The target is a SAM-dependent methyltransferase from Pseudomonadota.

Target sequence: MRQANTPHSHKLVQSEGELIGLRDRSHFVDCDVRQRMPFPDGTFDALWCVDSVIHIPDRLALLREWCRLLKPGGRFLYTDPTLVTGIVSKEEIMLRGTPGYFLYTPIGLNERLIAQAGLRLDMQADVTHSITELSERWQAAREKRSEALTAVEGDDAFERMQRFLTATHRVSVEGRLSRWVFVGVRP

Starting minibinder sequence: MKYSLEEQFQKVQKIIKNFPQITAPASEDGKVIVFADEKIITKEEIKELKELFKKEGLDVEIEIR

Computed backbone of the complex, before any changes:
């Protein structure tokens, strides 16, 4: 039963400190959804997308859709884990999947596309350390359980994931790929 | 080779930030590659980009995906 003072289901998510896109199947829980969600203009108070913008080929179109979905004054947060801040090889980026699946972002592009979409950027920060730590711990934990995981995942899938985590750690610790957060508002 | 790999990356990044349909560069065998999604970039934009690379003396492969 809902409290009488909660005006919308979207405000419930915001009241709990969570953005609505994560908890509602009817919203952009997964920002790489191939179809547009059937929501009216100005539906949401907040949107967030964690490490998922890289799966969408047309990032400007995606950000314009976010601008449409947000109320005036609505807020967005997203992270981009694949900013190219150093020299990376084609081999290194191919470990993360097919090239058509991951967009590797040049410096400055996110800021420009946010503005072109009609959004105002309020904060951006380098959060690469989170990827460096997670990829190392995850790879090590998986390696310790390699026989059990291989039995479940298969040899090929296990090895691909280990190579991906190792490469992710290497490029992030060396400052060649970076993770950034972008936070802003629909004016 | 006119530019070091680092110089090539820096120059390519400056050029492609004006082409939001182009993904960031990568290296292959000492050469710079950029990726384009043909669903969102036009042939005219690809031609313009190639001309800009040529004017800067850059040997950049544009890989369509």
């Amino acid at each position: 039963m809902r409290q009488a003072n909660t005006p919308h289901s979207h405000k419930l998510v915001q009241s709990e400190g969570e953005l609505i896109g994560l908890r509602d199947r009817s919203h952009f829980v997964d920002c790489d959804v191939r179809q547009r969600m059937p929501f009216p203009d100005g539906t949401f108070d907040a949107l967030w997308c964690v490490d998922s913008v890289i799966h969408i080929p047309d990032r400007l179109a995606l950000l314009r859709e976010w601008c449409r979905l947000l109320k005036p004054g609505g807020r967005f947060l997203y992270t981009d884990p694949t900013l190219v801040t150093g020299i990376v090889s084609k081999e290194e980026i191919m470990l993360r999947g097919t090239p058509g699946y991951f967009l590797y972002t040049p410096i400055g592009l996110n800021e420009r596309l946010i503005a072109q979409a009609g959004l105002r950027l309020d904060m951006q920060a380098d959060v690469t350390h989170s990827i460096t730590e997670l990829s190392e711990r995850w790879q090590a934990a998986r390696e310790k359980r390699s026989e059990a995981l291989t039995a479940v995942e298969g040899d090929d899938a296990f090895e691909r994931m280990q190579r991906f985590l190792t490469a992710t750690h290497r490029v992030s610790v060396e400052g060649r790929l970076s993770r950034w957060v972008f936070v802003g508002v629909r004016p | 080779m006119k530019y070091s790999l680092e110089e090539q990356f820096q120059k390519v990044q400056k050029i492609i930030k004006n082409f939001p349909q182009i993904t960031a560069p990568a290296s292959e065998d000492g050469k710079v590659i950029v990726f384009a999604d043909e669903k969102i970039i036009t042939k005219e934009e690809i031609k313009e980009l190639k001309e800009l690379f040529k004017k800067e003396g850059l040997d950049v492969e544009i890989e369509i995906r």

All structures and binding outcomes described here are computed predictions, not measurements.

## Mutant 1

Glu28Tyr with Arg65Tyr ranks about the same as the starting design, which remains the running best. Binder Tyr28 rests against target Lys90, as the glutamate does. On the binder's third strand, Tyr65 lies against target Pro99 and Gly100, which arginine only grazes. Contacts lost at binder Ala24 and Ser27 may offset this gain.

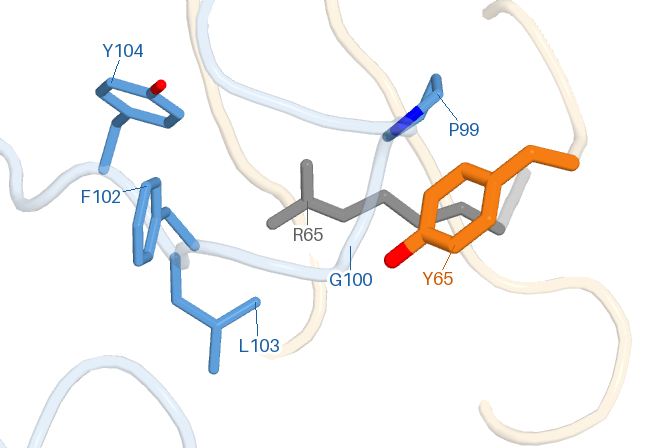
Arg65Tyr near target Pro99, Gly100 and Phe102, with the old side chain gray, the new one orange and target residues blue. Here and below, any dashes link polar atoms that lie close in one sampled model; a bond that most other predictions lack is treated as absent in the text.

## Mutant 2

Combining Glu28Trp and Glu63Asp ranks far worse. In the running best, both binder glutamates meet target Lys90, Glu63 through a salt bridge. The mutant cannot be placed reliably on the target. Removing one acid and shortening the other may leave the lysine poorly paired, but neither change is isolated.

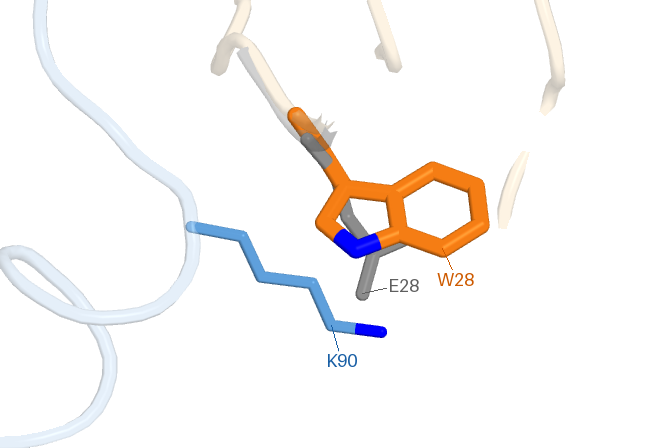
Glu28Trp beside target Lys90, with the mutant laid onto the earlier design's pose.

## Mutant 3

The pair Phe9Ser and Lys17Arg ranks far worse. Both sit in the binder's first helix, where Phe9 contacts target Ile87 and the Lys17 backbone hydrogen-bonds to target Arg112. No dependable binding mode emerges for the mutant. Small, polar serine is probably a poor partner for isoleucine, though Arg17 may contribute.

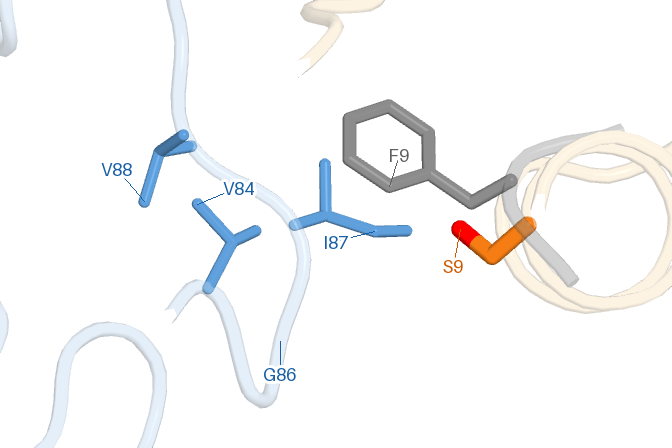
Phe9Ser near target Val84 and Ile87, with the mutant superimposed on the earlier pose.

## Mutant 4

With Phe9Ala and Gln13Leu, the design ranks far worse, and its placement is uncertain. Binder Gln13 normally touches target Pro106 and hydrogen-bonds to the target backbone at Val84 and Ile107. A leucine side chain cannot make those bonds, and alanine lacks the ring that meets target Ile87. Either loss could matter.

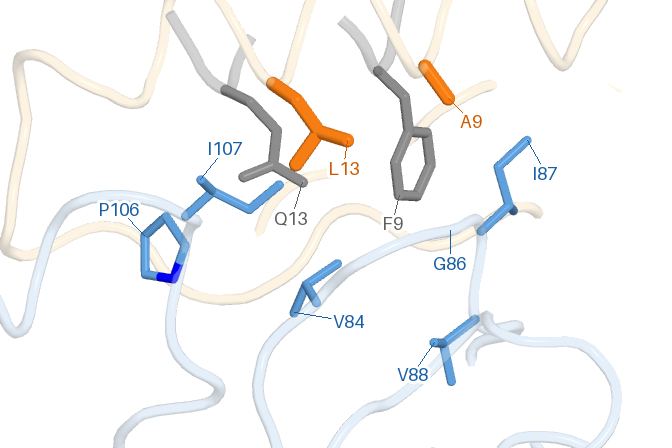
Phe9Ala and Gln13Leu near target Val84, Ile87, Pro106 and Ile107.

## Mutant 5

Ala26Trp ranks worse. On the binder's first strand, alanine only skims the target, whereas tryptophan presses against target Val88, Lys90, Ile93 and Pro99. However, binder Glu63 loses its salt bridge to target Lys90, suggesting that the bulky ring disrupts a pairing worth more than the added packing.

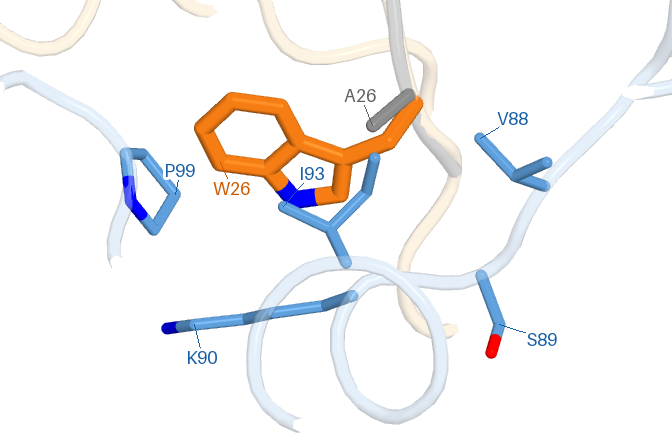
Ala26Trp among target Val88, Lys90, Ile93 and Pro99.

## Mutant 6

Phe9Ile ranks worse than the running best. The mutant has no trustworthy placement, so its contacts cannot be compared. Isoleucine is still hydrophobic, which suggests that the contact with target Ile87 also depends on phenylalanine's reach or flat shape.

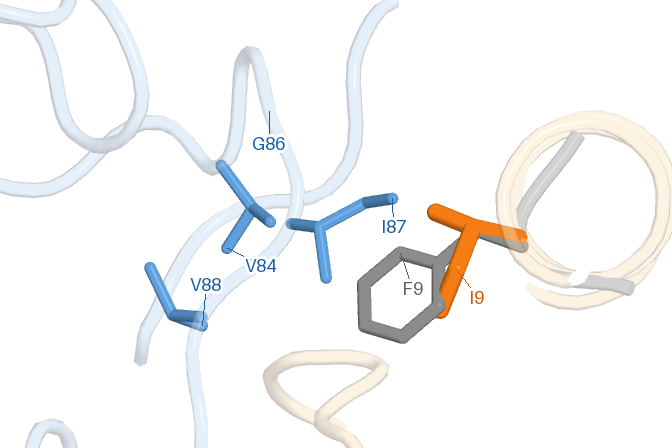
Phe9Ile beside target Val84 and Ile87.

## Mutant 7

Lys17Ile ranks better and becomes the running best. In place of a backbone hydrogen bond to target Arg112, this binder helix position now nestles against target Gly108, Leu109 and Arg112. A nonpolar side chain plausibly suits the leucine and avoids placing a positive charge near the arginine.

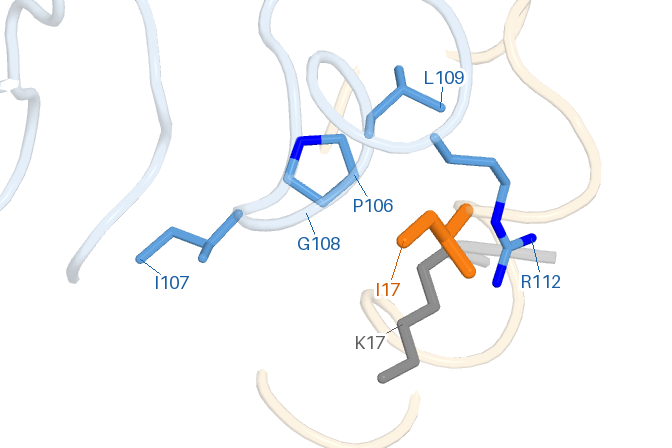
Lys17Ile beside target Gly108, Leu109 and Arg112.

## Mutant 8

The change Glu63Trp ranks far worse. It removes the binder carboxylate that pairs with target Lys90, and no convincing complex is predicted. This supports a role for the salt bridge, although tryptophan's bulk may also interfere.

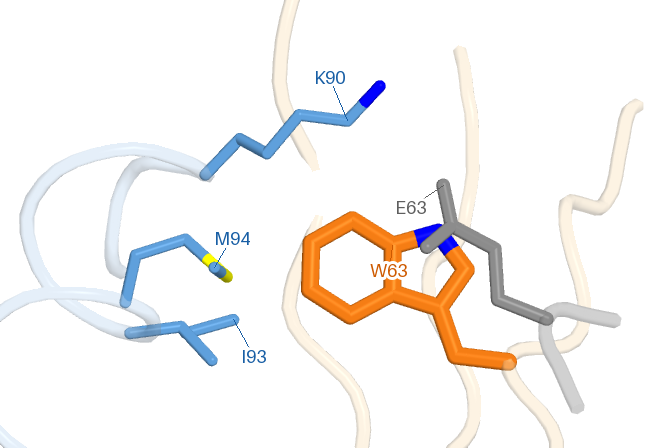
Glu63Trp near target Lys90, Ile93 and Met94.

## Mutant 9

Together, Thr23Ile and Ile40Met rank far better, and both are carried forward with Ile17. On the binder's first strand, Thr23 makes only glancing contact, whereas Ile23 leans on target Tyr101. Its backbone also hydrogen-bonds to that of target Tyr104, taking over from binder Ala24. Binder loop residue 40 touches target Pro57 before and after.

Elsewhere, binder Phe9 and Gln13 gain packing against target Val84, while binder Ala24 trades that valine for target Ile93. The contacts suggest a better-seated strand, but neither change can be credited alone.

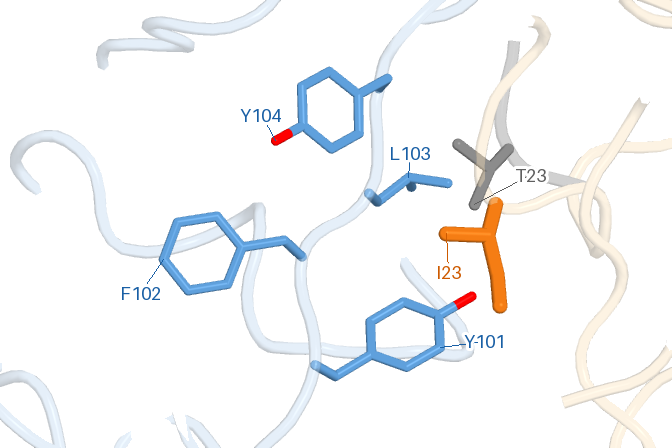
Thr23Ile alongside target Tyr101, Leu103 and Tyr104.

## Mutant 10

Glu28Gln ranks far worse. In the running best, binder Glu28 now forms a salt bridge with target Lys90. With neutral glutamine, the binder docks differently, and residue 28 meets target Thr43 and Phe44. The charge probably helps anchor this version of the interface; the tolerated tyrosine in mutant 1 replaces a glutamate that lacks this bridge.

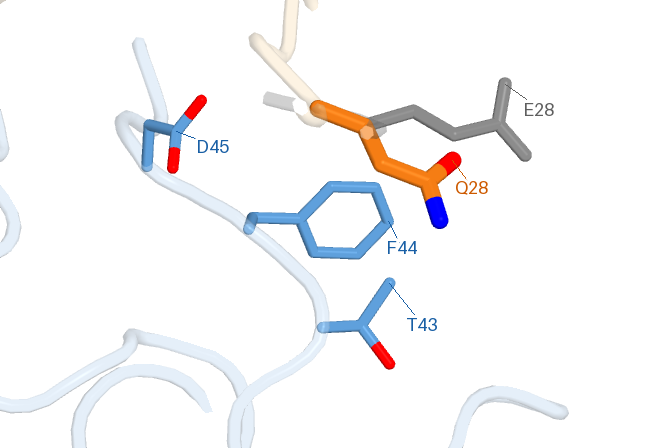
Glu28Gln near target Thr43, Phe44 and Asp45, with the old binder laid onto the new pose.

## Mutant 11

The Ile22Lys mutant ranks far worse. In this binder loop, isoleucine just brushes target Leu103, and lysine finds no consistent partner. Neighboring binder Ile23 loses its contacts with target Tyr101 and Tyr104, and binder Ala24 loses target Ile93. Ile22 may therefore serve to position the adjoining strand.

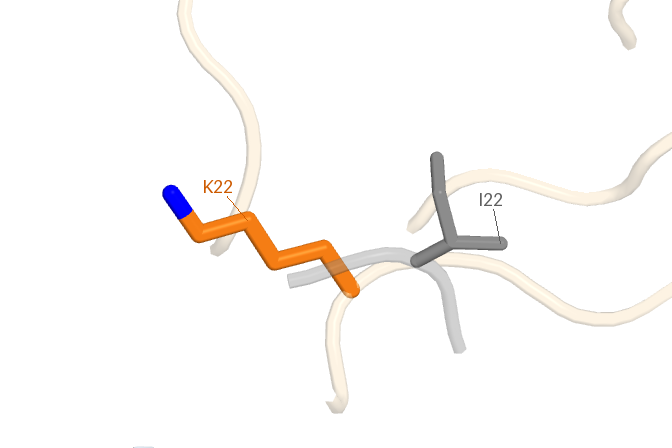
Ile22Lys, with no target residue close enough to be drawn.

## Mutant 12

Introducing Ala24Met makes the design rank far worse. Methionine keeps alanine's contacts with target Ile93 and Tyr104 and adds Val84. However, binder Ile23 parts from target Tyr101, and binder Ala26 from target Lys90. The longer side chain may wedge the first strand away from the surface.

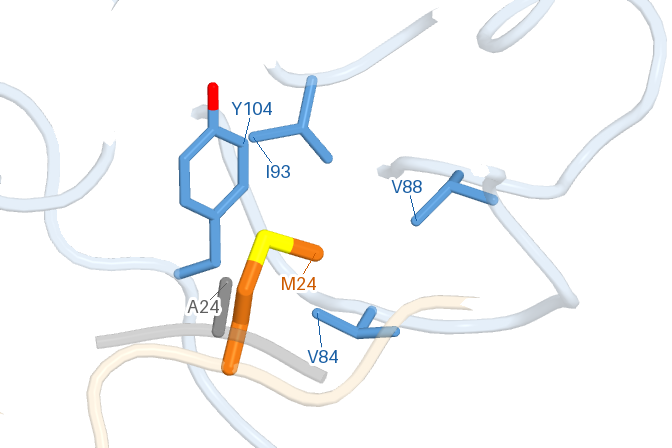
Ala24Met among target Val84, Ile93 and Tyr104.

## Mutant 13

Glu45Asn ranks better and joins the running best. Neither side chain, in the binder's second helix, steadily contacts the target. Elsewhere, the binder's Pro20 backbone and Met40 engage target Tyr101, and binder Arg65 hydrogen-bonds to the target Arg96 backbone. Binder Ile16 and Ile17 lose target Pro106 and Gly108, respectively. The effect appears indirect, and the contacts do not reveal its cause.

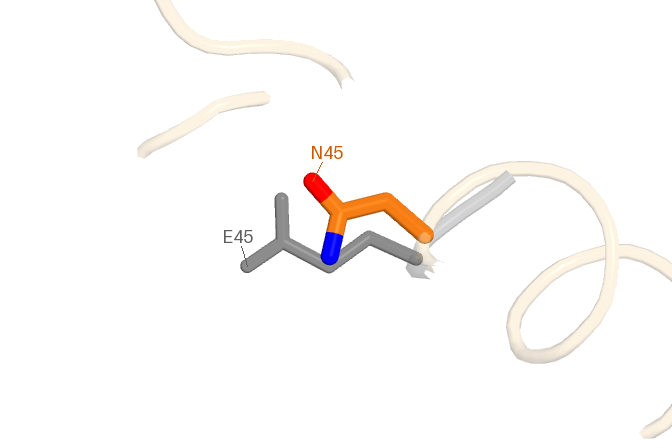
Glu45Asn, with the old binder laid onto the new pose and no target residue near enough to draw.

## Mutant 14

Ile22Thr ranks far worse. Threonine contacts target Leu103 more fully than isoleucine does, yet binder Pro20 and Ile23 lose target Tyr101, and binder Asn18 loses its hydrogen bond to target Arg112. As with lysine, a more polar residue here seems to unsettle the surrounding segment.

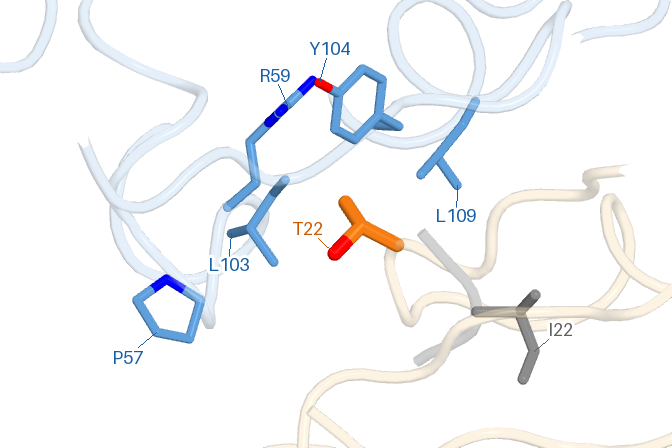
Ile22Thr near target Pro57, Leu103 and Tyr104, with the old binder superimposed on the new pose.

## Mutant 15

Asp37Asn ranks about level with the running best and is not kept. On the binder's second strand, aspartate lies against target Tyr101, which asparagine scarcely reaches. Binder Arg65 also loses its bond to the target Arg96 backbone. Neither contact appears essential.

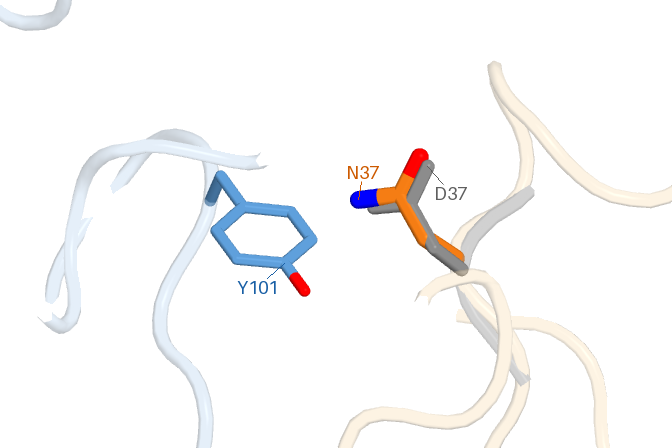
Asp37Asn beside target Tyr101.

## Overall best

Mutant 13, carrying Lys17Ile, Thr23Ile, Ile40Met and Glu45Asn, is the overall best. It ranks far better than the start and has a confidently predicted interface.

Final sequence: MKYSLEEQFQKVQKIIINFPQIIAPASEDGKVIVFADEKMITKENIKELKELFKKEGLDVEIEIR

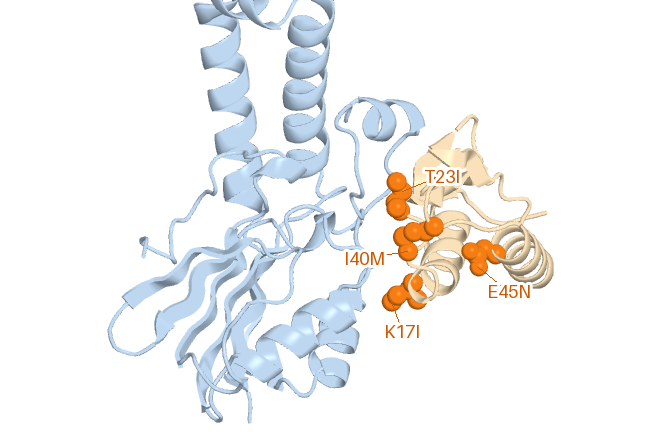
The final complex, with the target pale blue, the binder pale orange and side chains that differ from the start as orange spheres.

On the binder's first helix, the predictions favor an aromatic Phe9 against target Val84 and Ile87, and a nonpolar Ile17 against target Pro106, Leu109 and Arg112. Between them, binder Gln13, never changed alone, hydrogen-bonds to the target backbone.

Along the first strand, they favor backbone pairing from binder Ile23 to target Tyr104 and from binder Ser27 to target Val88 and Lys90, with hydrophobic Ile22 leading into the binder strand and small residues at 24 and 26. Binder Glu28 and Glu63 supply negative charge around target Lys90. Binder Ile23 and Met40 are favored as a pair, and Asn45 apparently acts from outside the interface.

The predictions disfavor replacing the ring at binder position 9, making 22 polar, enlarging 24 or 26, or breaking the salt bridges to target Lys90. Added contact at one position is a poor guide when neighboring contacts are lost.